Researcher: The target is a GDSL esterase/lipase from Mesangiospermae, with this sequence: MQGLLKRGAKYVVVQGMPLTGCLPLAMTLSQPWDRDNLSCVASINQQNLDHNHHLQAGLHRLRRSHPDAIIAYTDYHAAHLAVVRSPTRYGFAEPFKACCGTGGGTYNFEIISTCGSPEVATACAQPARYVNWDGVHMTEAMYKVVAGMFFHDATGAYCRPTFGSLLAARKKGHTK

The starting minibinder is: MRVREFEFRDDDGIRAERFQDGDDVYLIIFDEDGDILVVIVMPKDFPLNLRALFEYIAEELRR

Here is the predicted structure of the unmutated complex.
């Protein structure tokens, strides 16, 4: 990233980590006492928060050393949390189950027989209604939802500074 | 070693390259003169749809 800023990159967007403690792999393999009120794995989500904190501290330092640049942070943790708290608002019926799995368990995930194994021949009927594709990957529908939250939201809840303000600054700063 | 994994181009000469560096995926958008317009950095395991993102940004830059 520093090298791109040295080459004159002035408009940068950096994406944080989502709630990986809310993924089917984590929830299937975790202990009951390590669960939050959404049944997500609390210790794993704390690691994501710590990572995102260090990332944002690094971005703050880069903003100070490159005052001509606009460096936006996309808050995937906040976006993922908003979706799983209110899944039907974003078009989802299943915020925690995998679409592709063996049909077993609470989250449709097994470590031995994962999506892509010969015994997992089919996915769920409506992947667009699922946040999670398999034990570790999200669906294309979820990626589309969070992209809307990152790039189309004007409140600054999910992208700081807002992506619209970054584009406006680029259009005014670019004479070509 | 950087490996160019994707290249997108629109009708106005705006283009993008994708590459991975460690745990991060970069989408770098260039103008028709080859100057860097926008850089998007994502965790490799949670990338957005890069083609859709390029098309959106290229359209917004034309306005």
């Amino acid at each position: 990233m520093q090298g791109l800023l040295k080459r004159g990159a002035k408009y940068v967007v950096v994406q944080g980590m989502p709630l990986t403690g809310c993924l089917p792999l984590a929830m299937t393999l975790s202990q009951p006492w390590d669960r939050d009120n959404l049944s997500c794995v609390a210790s794993i989500n704390q690691q994501n928060l710590d990572h995102n904190h260090h990332l944002q501290a690094g971005l703050h330092r880069l903003r100070r050393s490159h005052p001509d640049a606009i460096i936006a942070y996309t808050d995937y943790h906040a976006a993922h949390l908003a979706v799983v708290r209110s899944p039907t608002r974003y078009g989802f019926a299943e915020p925690f189950k995998a679409c592709c799995g063996t049909g077993g368990g609470t989250y449709n995930f097994e470590i031995i027989s994962t999506c892509g194994s010969p015994e997992v021949a089919t996915a769920c009927a409506q992947p667009a209604r699922y946040v999670n594709w398999d034990g570790v990957h999200m669906t294309e529908a979820m990626y589309k939802v969070v992209a809307g939250m990152f790039f189309h939201d004007a409140t600054g809840a999910y992208c700081r500074p807002t992506f619209g303000s970054l584009l406006a600054a680029r259009k005014k700063g670019h004479t070509k | 070693m950087r490996v160019r994994e994707f290249e997108f181009r629109d009708d106005d000469g705006i283009r993008a390259e994708r590459f991975q560096d460690g745990d991060d995926v970069y989408l770098i958008i260039f103008d028709e003169d080859g100057d860097i317009l926008v850089v998007i950095v994502m965790p490799k395991d949670f990338p957005l749809n890069l083609r859709a993102l390029f098309e959106y940004i290229a359209e917004e830059l034309r306005r």

Modeller: All structures and binding outcomes here come from computation, not from measurement.

Researcher: The first trial changes the binder's valine 39 to phenylalanine. This strand residue touches target Leu4 and Val12, and its backbone pairs with Tyr11 and Val13. What happens?

Modeller: The calculation strongly disfavors it. The pairing survives and the ring also reaches target Met1 and Ala9, but it may be too bulky to sit comfortably there.

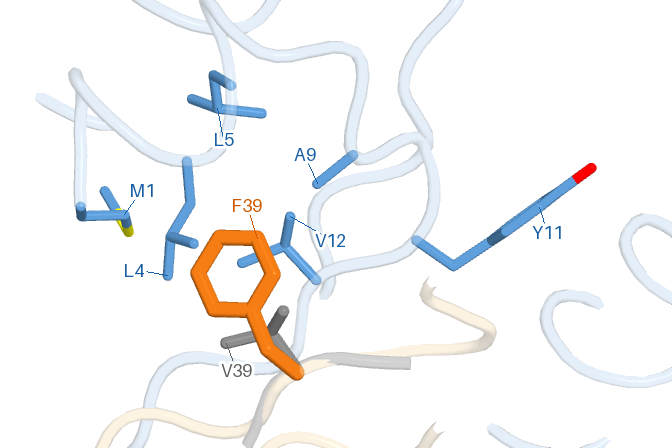
Binder valine 39 (gray) to phenylalanine (orange), with target residues including Leu4, Ala9 and Val12 in blue. The close-ups each come from a single predicted structure, whose polar contacts are dashed; the discussion ignores those that don't recur across predictions.

Researcher: What about isoleucine 28 to valine, tyrosine 56 to asparagine and arginine 62 to asparagine? Ile28 meets target Leu4, the helical Tyr56 meets target His152 and Phe163, and Arg62 has no stable partner.

Modeller: Together they are predicted to be very damaging. Asn56 hydrogen-bonds to target His152 but leaves Phe163, and Val28 misses target Leu4. Lost packing could matter, though no single substitution can be blamed.

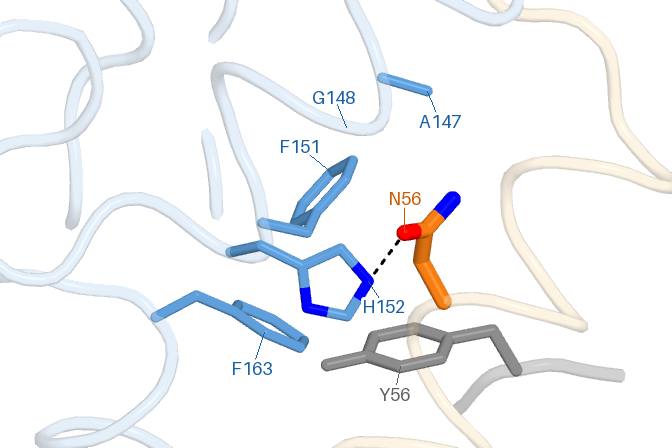
Binder tyrosine 56 to asparagine, near target His152 and Phe163.

Researcher: And leucine 53 to phenylalanine, where the binder's helix rests against target Phe151?

Modeller: That is disfavored. The ring adds target Ala147, but binder Leu48 loses target Phe151 and binder Tyr56 loses target Phe163, suggesting that the extra bulk displaces its neighbours.

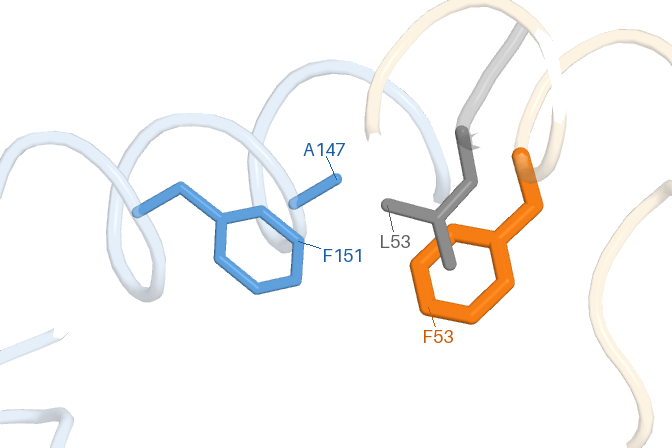
Binder leucine 53 to phenylalanine, beside target Ala147 and Phe151.

Researcher: On the binder's strand, Met42 lies against target Gln15. How does methionine 42 to alanine fare?

Modeller: It is predicted to be tolerated, without gain, so the starting design stays the current lead. Alanine still touches target Gln15, so a long side chain seems unnecessary.

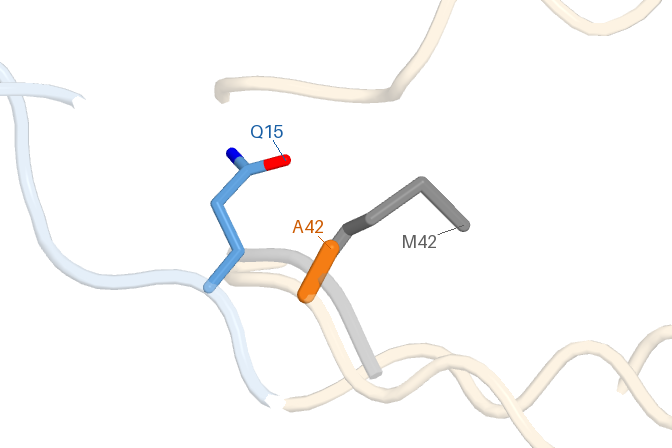
Binder methionine 42 to alanine, next to target Gln15.

Researcher: What of phenylalanine 46 to histidine? This binder loop residue sits among target Met17, Pro18, Thr20, Leu23, Tyr76 and Met138.

Modeller: The substitution is predicted to be damaging. Histidine keeps a backbone hydrogen bond to target Gln15, but its packing shrinks to Pro18 and Thr20. A smaller, polar ring probably suits this largely hydrophobic pocket less well.

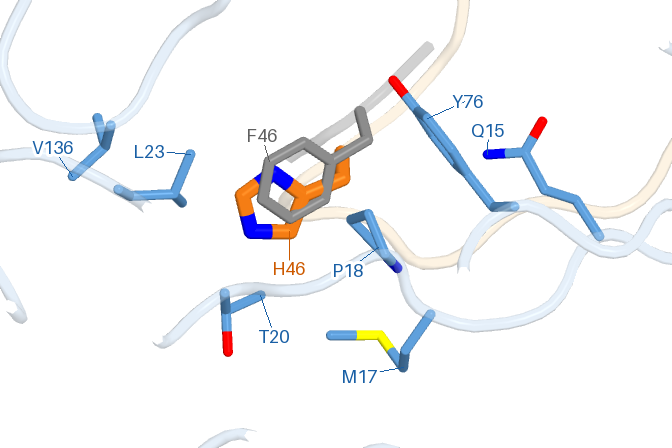
Binder phenylalanine 46 to histidine, with target Met17, Pro18, Thr20 and Leu23.

Researcher: Next come isoleucine 28 to threonine, isoleucine 36 to valine and valine 39 to leucine. On the target, the first touches Leu4, the second Ala9, and the third Leu4 and Val12.

Modeller: The calculation is indifferent, and the set is not kept. Thr28 loses its contact, Val36 makes a backbone hydrogen bond to target Arg170, and Leu39 retains the strand pairing and target Leu4. Gains and losses may cancel.

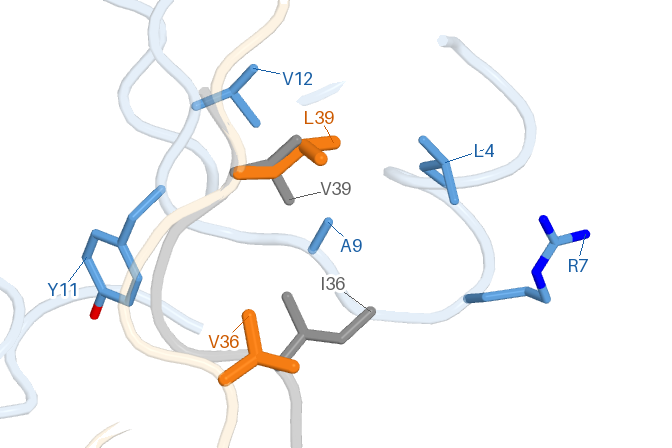
Binder valine 39 to leucine and isoleucine 36 to valine, near target Leu4, Ala9 and Val12.

Researcher: How about aspartate 33 to leucine, leucine 48 to proline and leucine 61 to phenylalanine? Asp33 grazes target Lys176, Leu48 nestles against target Tyr143, Ala147, Phe150 and Phe151, and Leu61 meets target Arg170.

Modeller: This combination is disfavored by the calculation. Phe61 adds target Leu167 and Lys171, Leu33 has no lasting contact, and Pro48 only brushes target Gln15. Vacating the aromatic patch is a plausible cause, though it is not isolated.

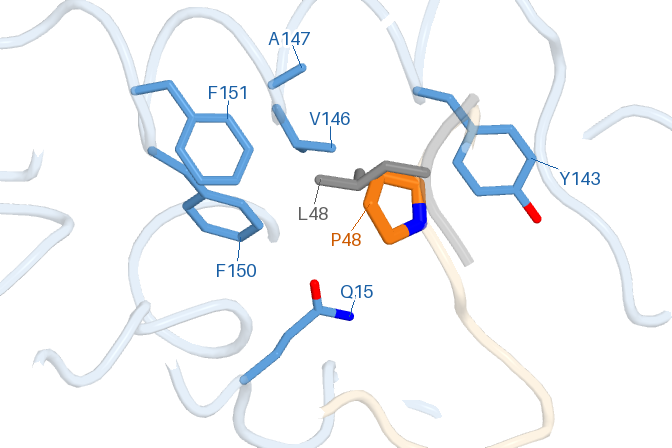
Binder leucine 48 to proline, with target Tyr143, Phe150 and Phe151.

Researcher: Binder Ile40 leans on target Val13 from the paired strand. What does isoleucine 40 to serine do?

Modeller: It is predicted to be severely damaging. Serine hardly reaches that valine, which suggests that the strand needs hydrophobic packing as well as backbone hydrogen bonds.

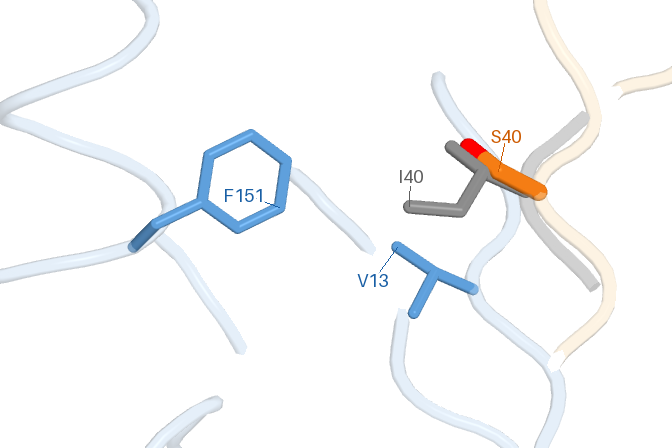
Binder isoleucine 40 to serine, beside target Val13 and Phe151.

Researcher: And alanine 52 to isoleucine, at a binder helix position with no consistent target contact?

Modeller: The calculation favors it, and this design becomes the current lead. Isoleucine reaches target Glu140, Tyr143 and Lys144, while binder Leu48 gains target Tyr76 and Val146. It probably fills a gap, since even charged residues offer carbon chains to pack against.

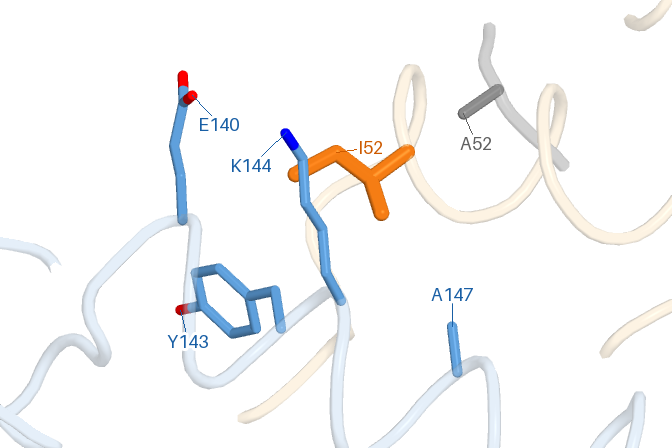
Binder alanine 52 to isoleucine, with target Glu140, Tyr143 and Lys144.

Researcher: On that lead, consider phenylalanine 8 to glutamate, proline 47 to alanine and tyrosine 56 to histidine. Phe8 has no regular target partner, Pro47 skims target Gln15 and Tyr143, and Tyr56 now covers target Lys144, Ala147, Gly148 and His152.

Modeller: The trio is strongly disfavored. His56 keeps only target Ala147 and His152, and contacts at the other two positions are unchanged. A charge in the binder's first strand might disturb its fold, but this trial cannot separate the causes.

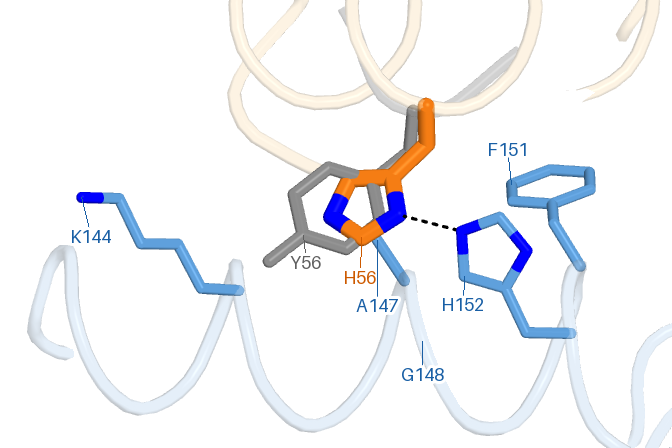
Binder tyrosine 56 to histidine, near target Lys144, Ala147 and His152.

Researcher: What about leucine 37 to methionine, leucine 48 to methionine and glutamate 60 to lysine? Their respective target partners are Arg170; Tyr76, Tyr143, Val146 and Phe150; and His152 and Phe163.

Modeller: They are predicted to be tolerated, leaving the current lead in place. Those contacts all persist, Met48 adds target Gln15 and Ala147, and Lys60 adds target Leu167. Methionine seems a fair hydrophobic stand-in for leucine.

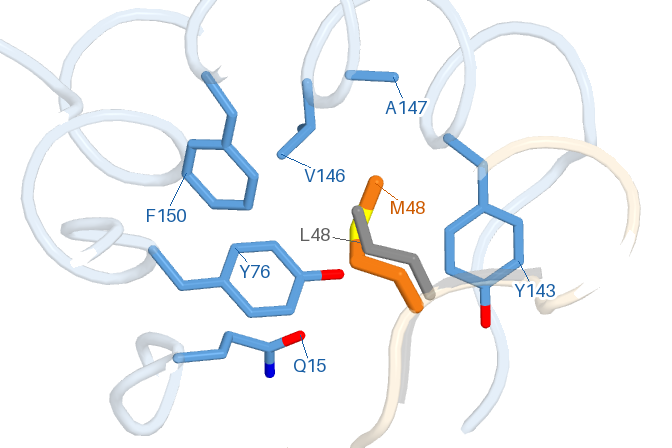
Binder leucine 48 to methionine, among target Tyr76, Tyr143, Val146 and Phe150.

Researcher: From the binder's helix, Ile57 touches target Phe151 and Phe163. Does isoleucine 57 to alanine matter?

Modeller: It is predicted to be damaging. Alanine keeps target Phe151 but not Phe163, so in this design it may leave the aromatic surface poorly covered.

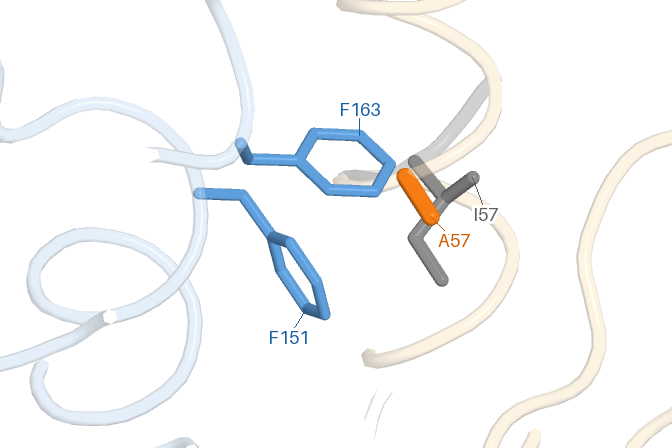
Binder isoleucine 57 to alanine, beside target Phe151 and Phe163.

Researcher: Now take glutamate 5 to proline, isoleucine 36 to glutamate and leucine 53 to valine. Glu5 lacks a stable target contact, Ile36 just grazes target Arg170, and Leu53 meets target Phe151.

Modeller: The set is predicted to be advantageous, and all three enter the current lead. Glu36 forms a salt bridge with target Arg7 and a backbone hydrogen bond to target Arg170. Val53 keeps its partner, and Pro5 gains none. Binder Asp35 and Val38 also pick up target His174 and Phe163, respectively. The charge pairing may help, but the credit belongs to the group.

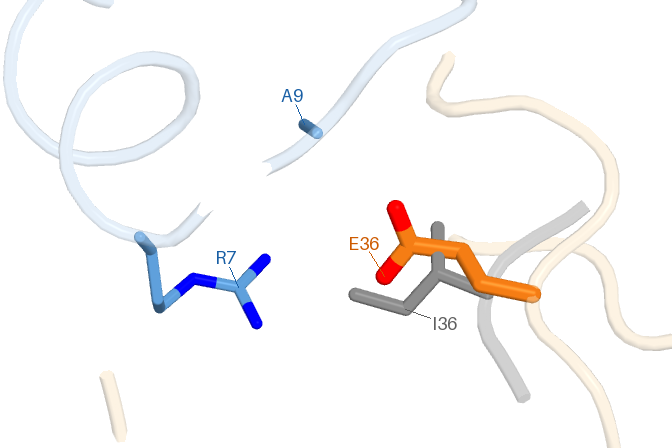
Binder isoleucine 36 to glutamate, with target Arg7 and Ala9.

Researcher: What does tyrosine 56 to histidine do alone? The tyrosine still covers target Lys144, Ala147, Gly148 and His152.

Modeller: It is predicted to be neutral and is not adopted. Histidine loses target Gly148 but hydrogen-bonds to the backbone of target Lys144, which may compensate.

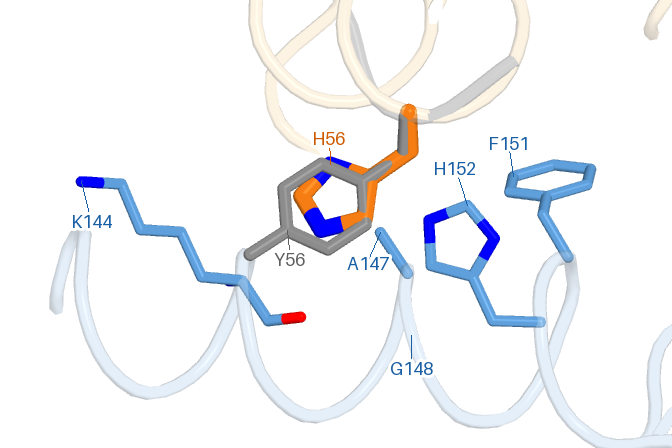
Binder tyrosine 56 to histidine, alongside target Lys144, Gly148 and His152.

Researcher: And aspartate 35 to glutamate, glutamate 36 to isoleucine and tyrosine 56 to asparagine? Asp35 bonds to target His174, Glu36 to target Arg7 and Arg170, and Tyr56 sits as before.

Modeller: The calculation finds little difference, so the current lead stands. Positions 35 and 36 lose their contacts, while Asn56 touches target Ala147, Phe151 and His152. Apparently neither the salt bridge nor the tyrosine ring is essential here.

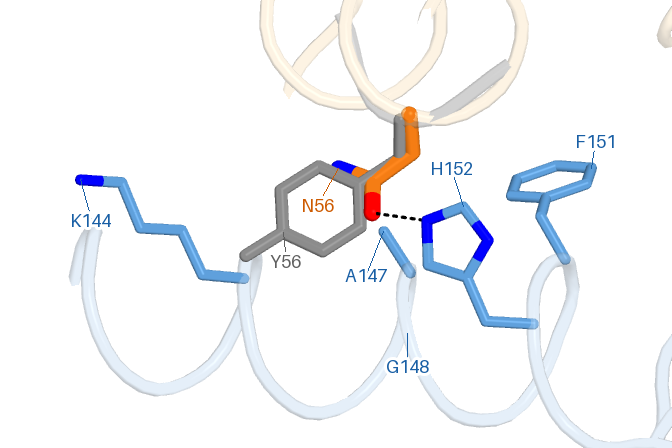
Binder tyrosine 56 to asparagine, with target Ala147, Phe151 and His152.

Researcher: How do glutamate 36 to phenylalanine, leucine 37 to tryptophan and isoleucine 52 to tyrosine fare? Glu36 has those same bonds, Leu37 lies along target Arg170, and Ile52 meets target Glu140, Tyr143 and Lys144.

Modeller: They are heavily disfavored by the calculation. Phe36 finds no stable partner, Trp37 only skims target Tyr11, and Tyr52 touches target Lys144 and Ala147. The large rings may fit poorly, though which matters most is unclear.

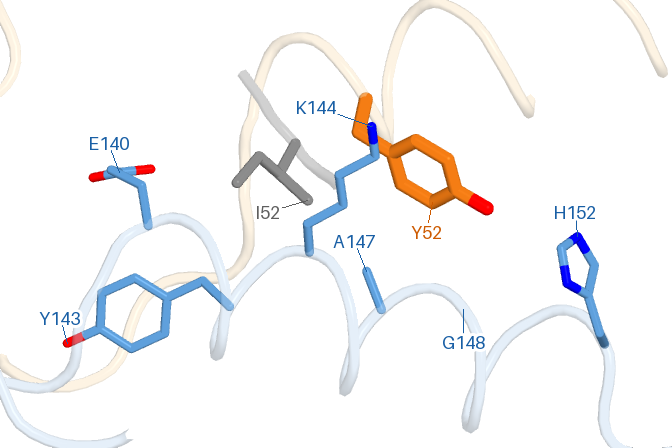
Binder isoleucine 52 to tyrosine, near target Glu140, Tyr143, Lys144 and Ala147.

Researcher: What about aspartate 35 to glutamate by itself, where the binder's loop hydrogen-bonds to target His174?

Modeller: It is predicted to be tolerated, with no advantage to carry forward. The bond and packing remain, so either acidic side chain seems to serve.

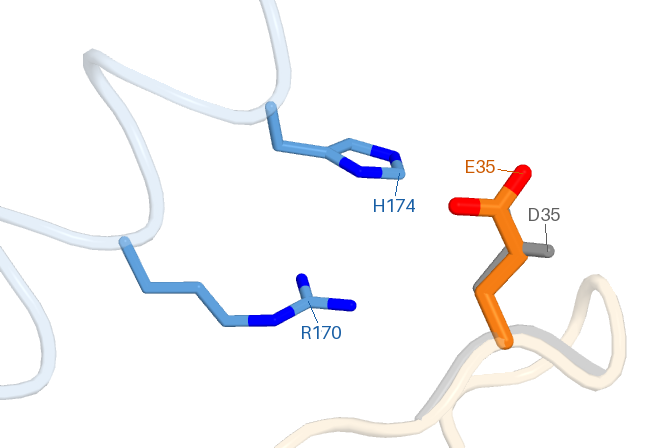
Binder aspartate 35 to glutamate, beside target Arg170 and His174.

Researcher: And isoleucine 57 to alanine on the current lead, where the isoleucine still meets target Phe151 and Phe163?

Modeller: This time the calculation shows essentially no change, and the isoleucine stays. Alanine touches both rings, and binder Ile40 and Tyr56 gain target Phe151. The cost of shortening this side chain seems to depend on its surroundings.

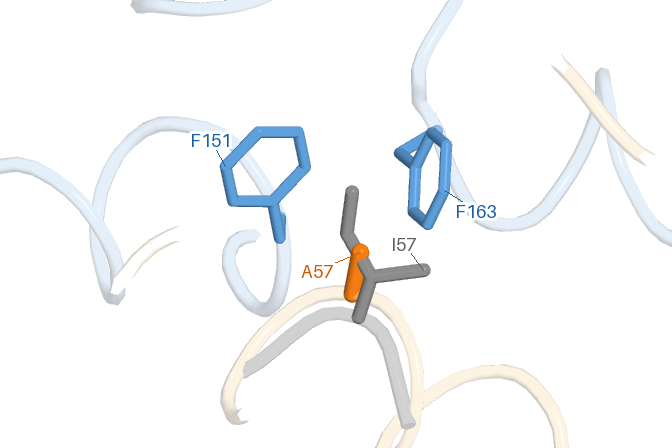
Binder isoleucine 57 to alanine, with target Phe151 and Phe163.

Researcher: Binder Pro47 lightly touches target Gln15 and Tyr143 from a loop. What comes of proline 47 to alanine alone?

Modeller: It is predicted to be neutral and is not kept. The faint contacts persist. Since histidine at binder position 56 is also tolerated alone, the earlier loss involving both may stem from phenylalanine 8 to glutamate, although the combination or the different lead could explain it too.

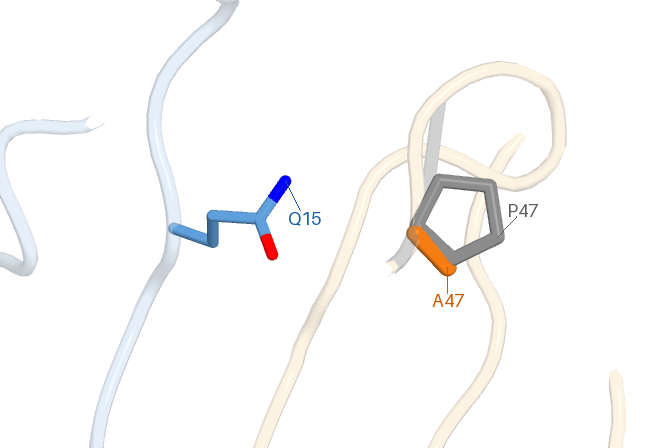
Binder proline 47 to alanine, next to target Gln15.

Researcher: Which design is best overall?

Modeller: The one carrying alanine 52 to isoleucine, glutamate 5 to proline, isoleucine 36 to glutamate and leucine 53 to valine. The calculation strongly favors it over the start, and its interface is predicted with confidence. Its sequence is: MRVRPFEFRDDDGIRAERFQDGDDVYLIIFDEDGDELVVIVMPKDFPLNLRIVFEYIAEELRR

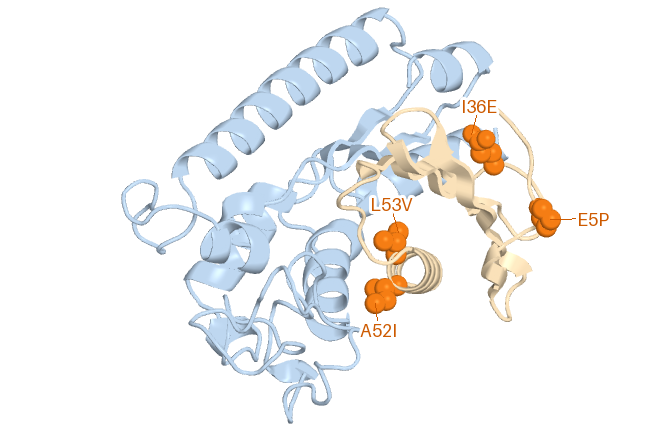
The whole final complex, with the target pale blue, the binder pale orange and the side chains that differ from the start as orange spheres.

Researcher: So what does this target want from a binder?

Modeller: The predictions favor a strand whose Val39 and Val41 pair with the backbone of target Tyr11, Val13 and Gln15, with a modest aliphatic side chain at binder position 39 and a hydrophobic one at 40. In the binder's loop, they favor phenylalanine at 46 for the pocket around target Pro18 and Leu23, and leucine or methionine at 48 against target Tyr143 and Phe150.

Along the binder's helix, they favor isoleucine at 52, reaching target Glu140, Tyr143 and Lys144, and aliphatic residues at 53 and 57 over target Phe151, with isoleucine safer than alanine at 57. Glutamate at binder position 36 suits target Arg7 but appears optional, and binder positions 35, 42, 47 and 56 allow some variation.

Within the binder, the predictions argue against phenylalanine at 39 or 53 and polar replacements at 40 or 46. Less certainly, because the evidence comes from combined substitutions, they also discourage proline at 48, a charge at 8, and large rings together at 36, 37 and 52.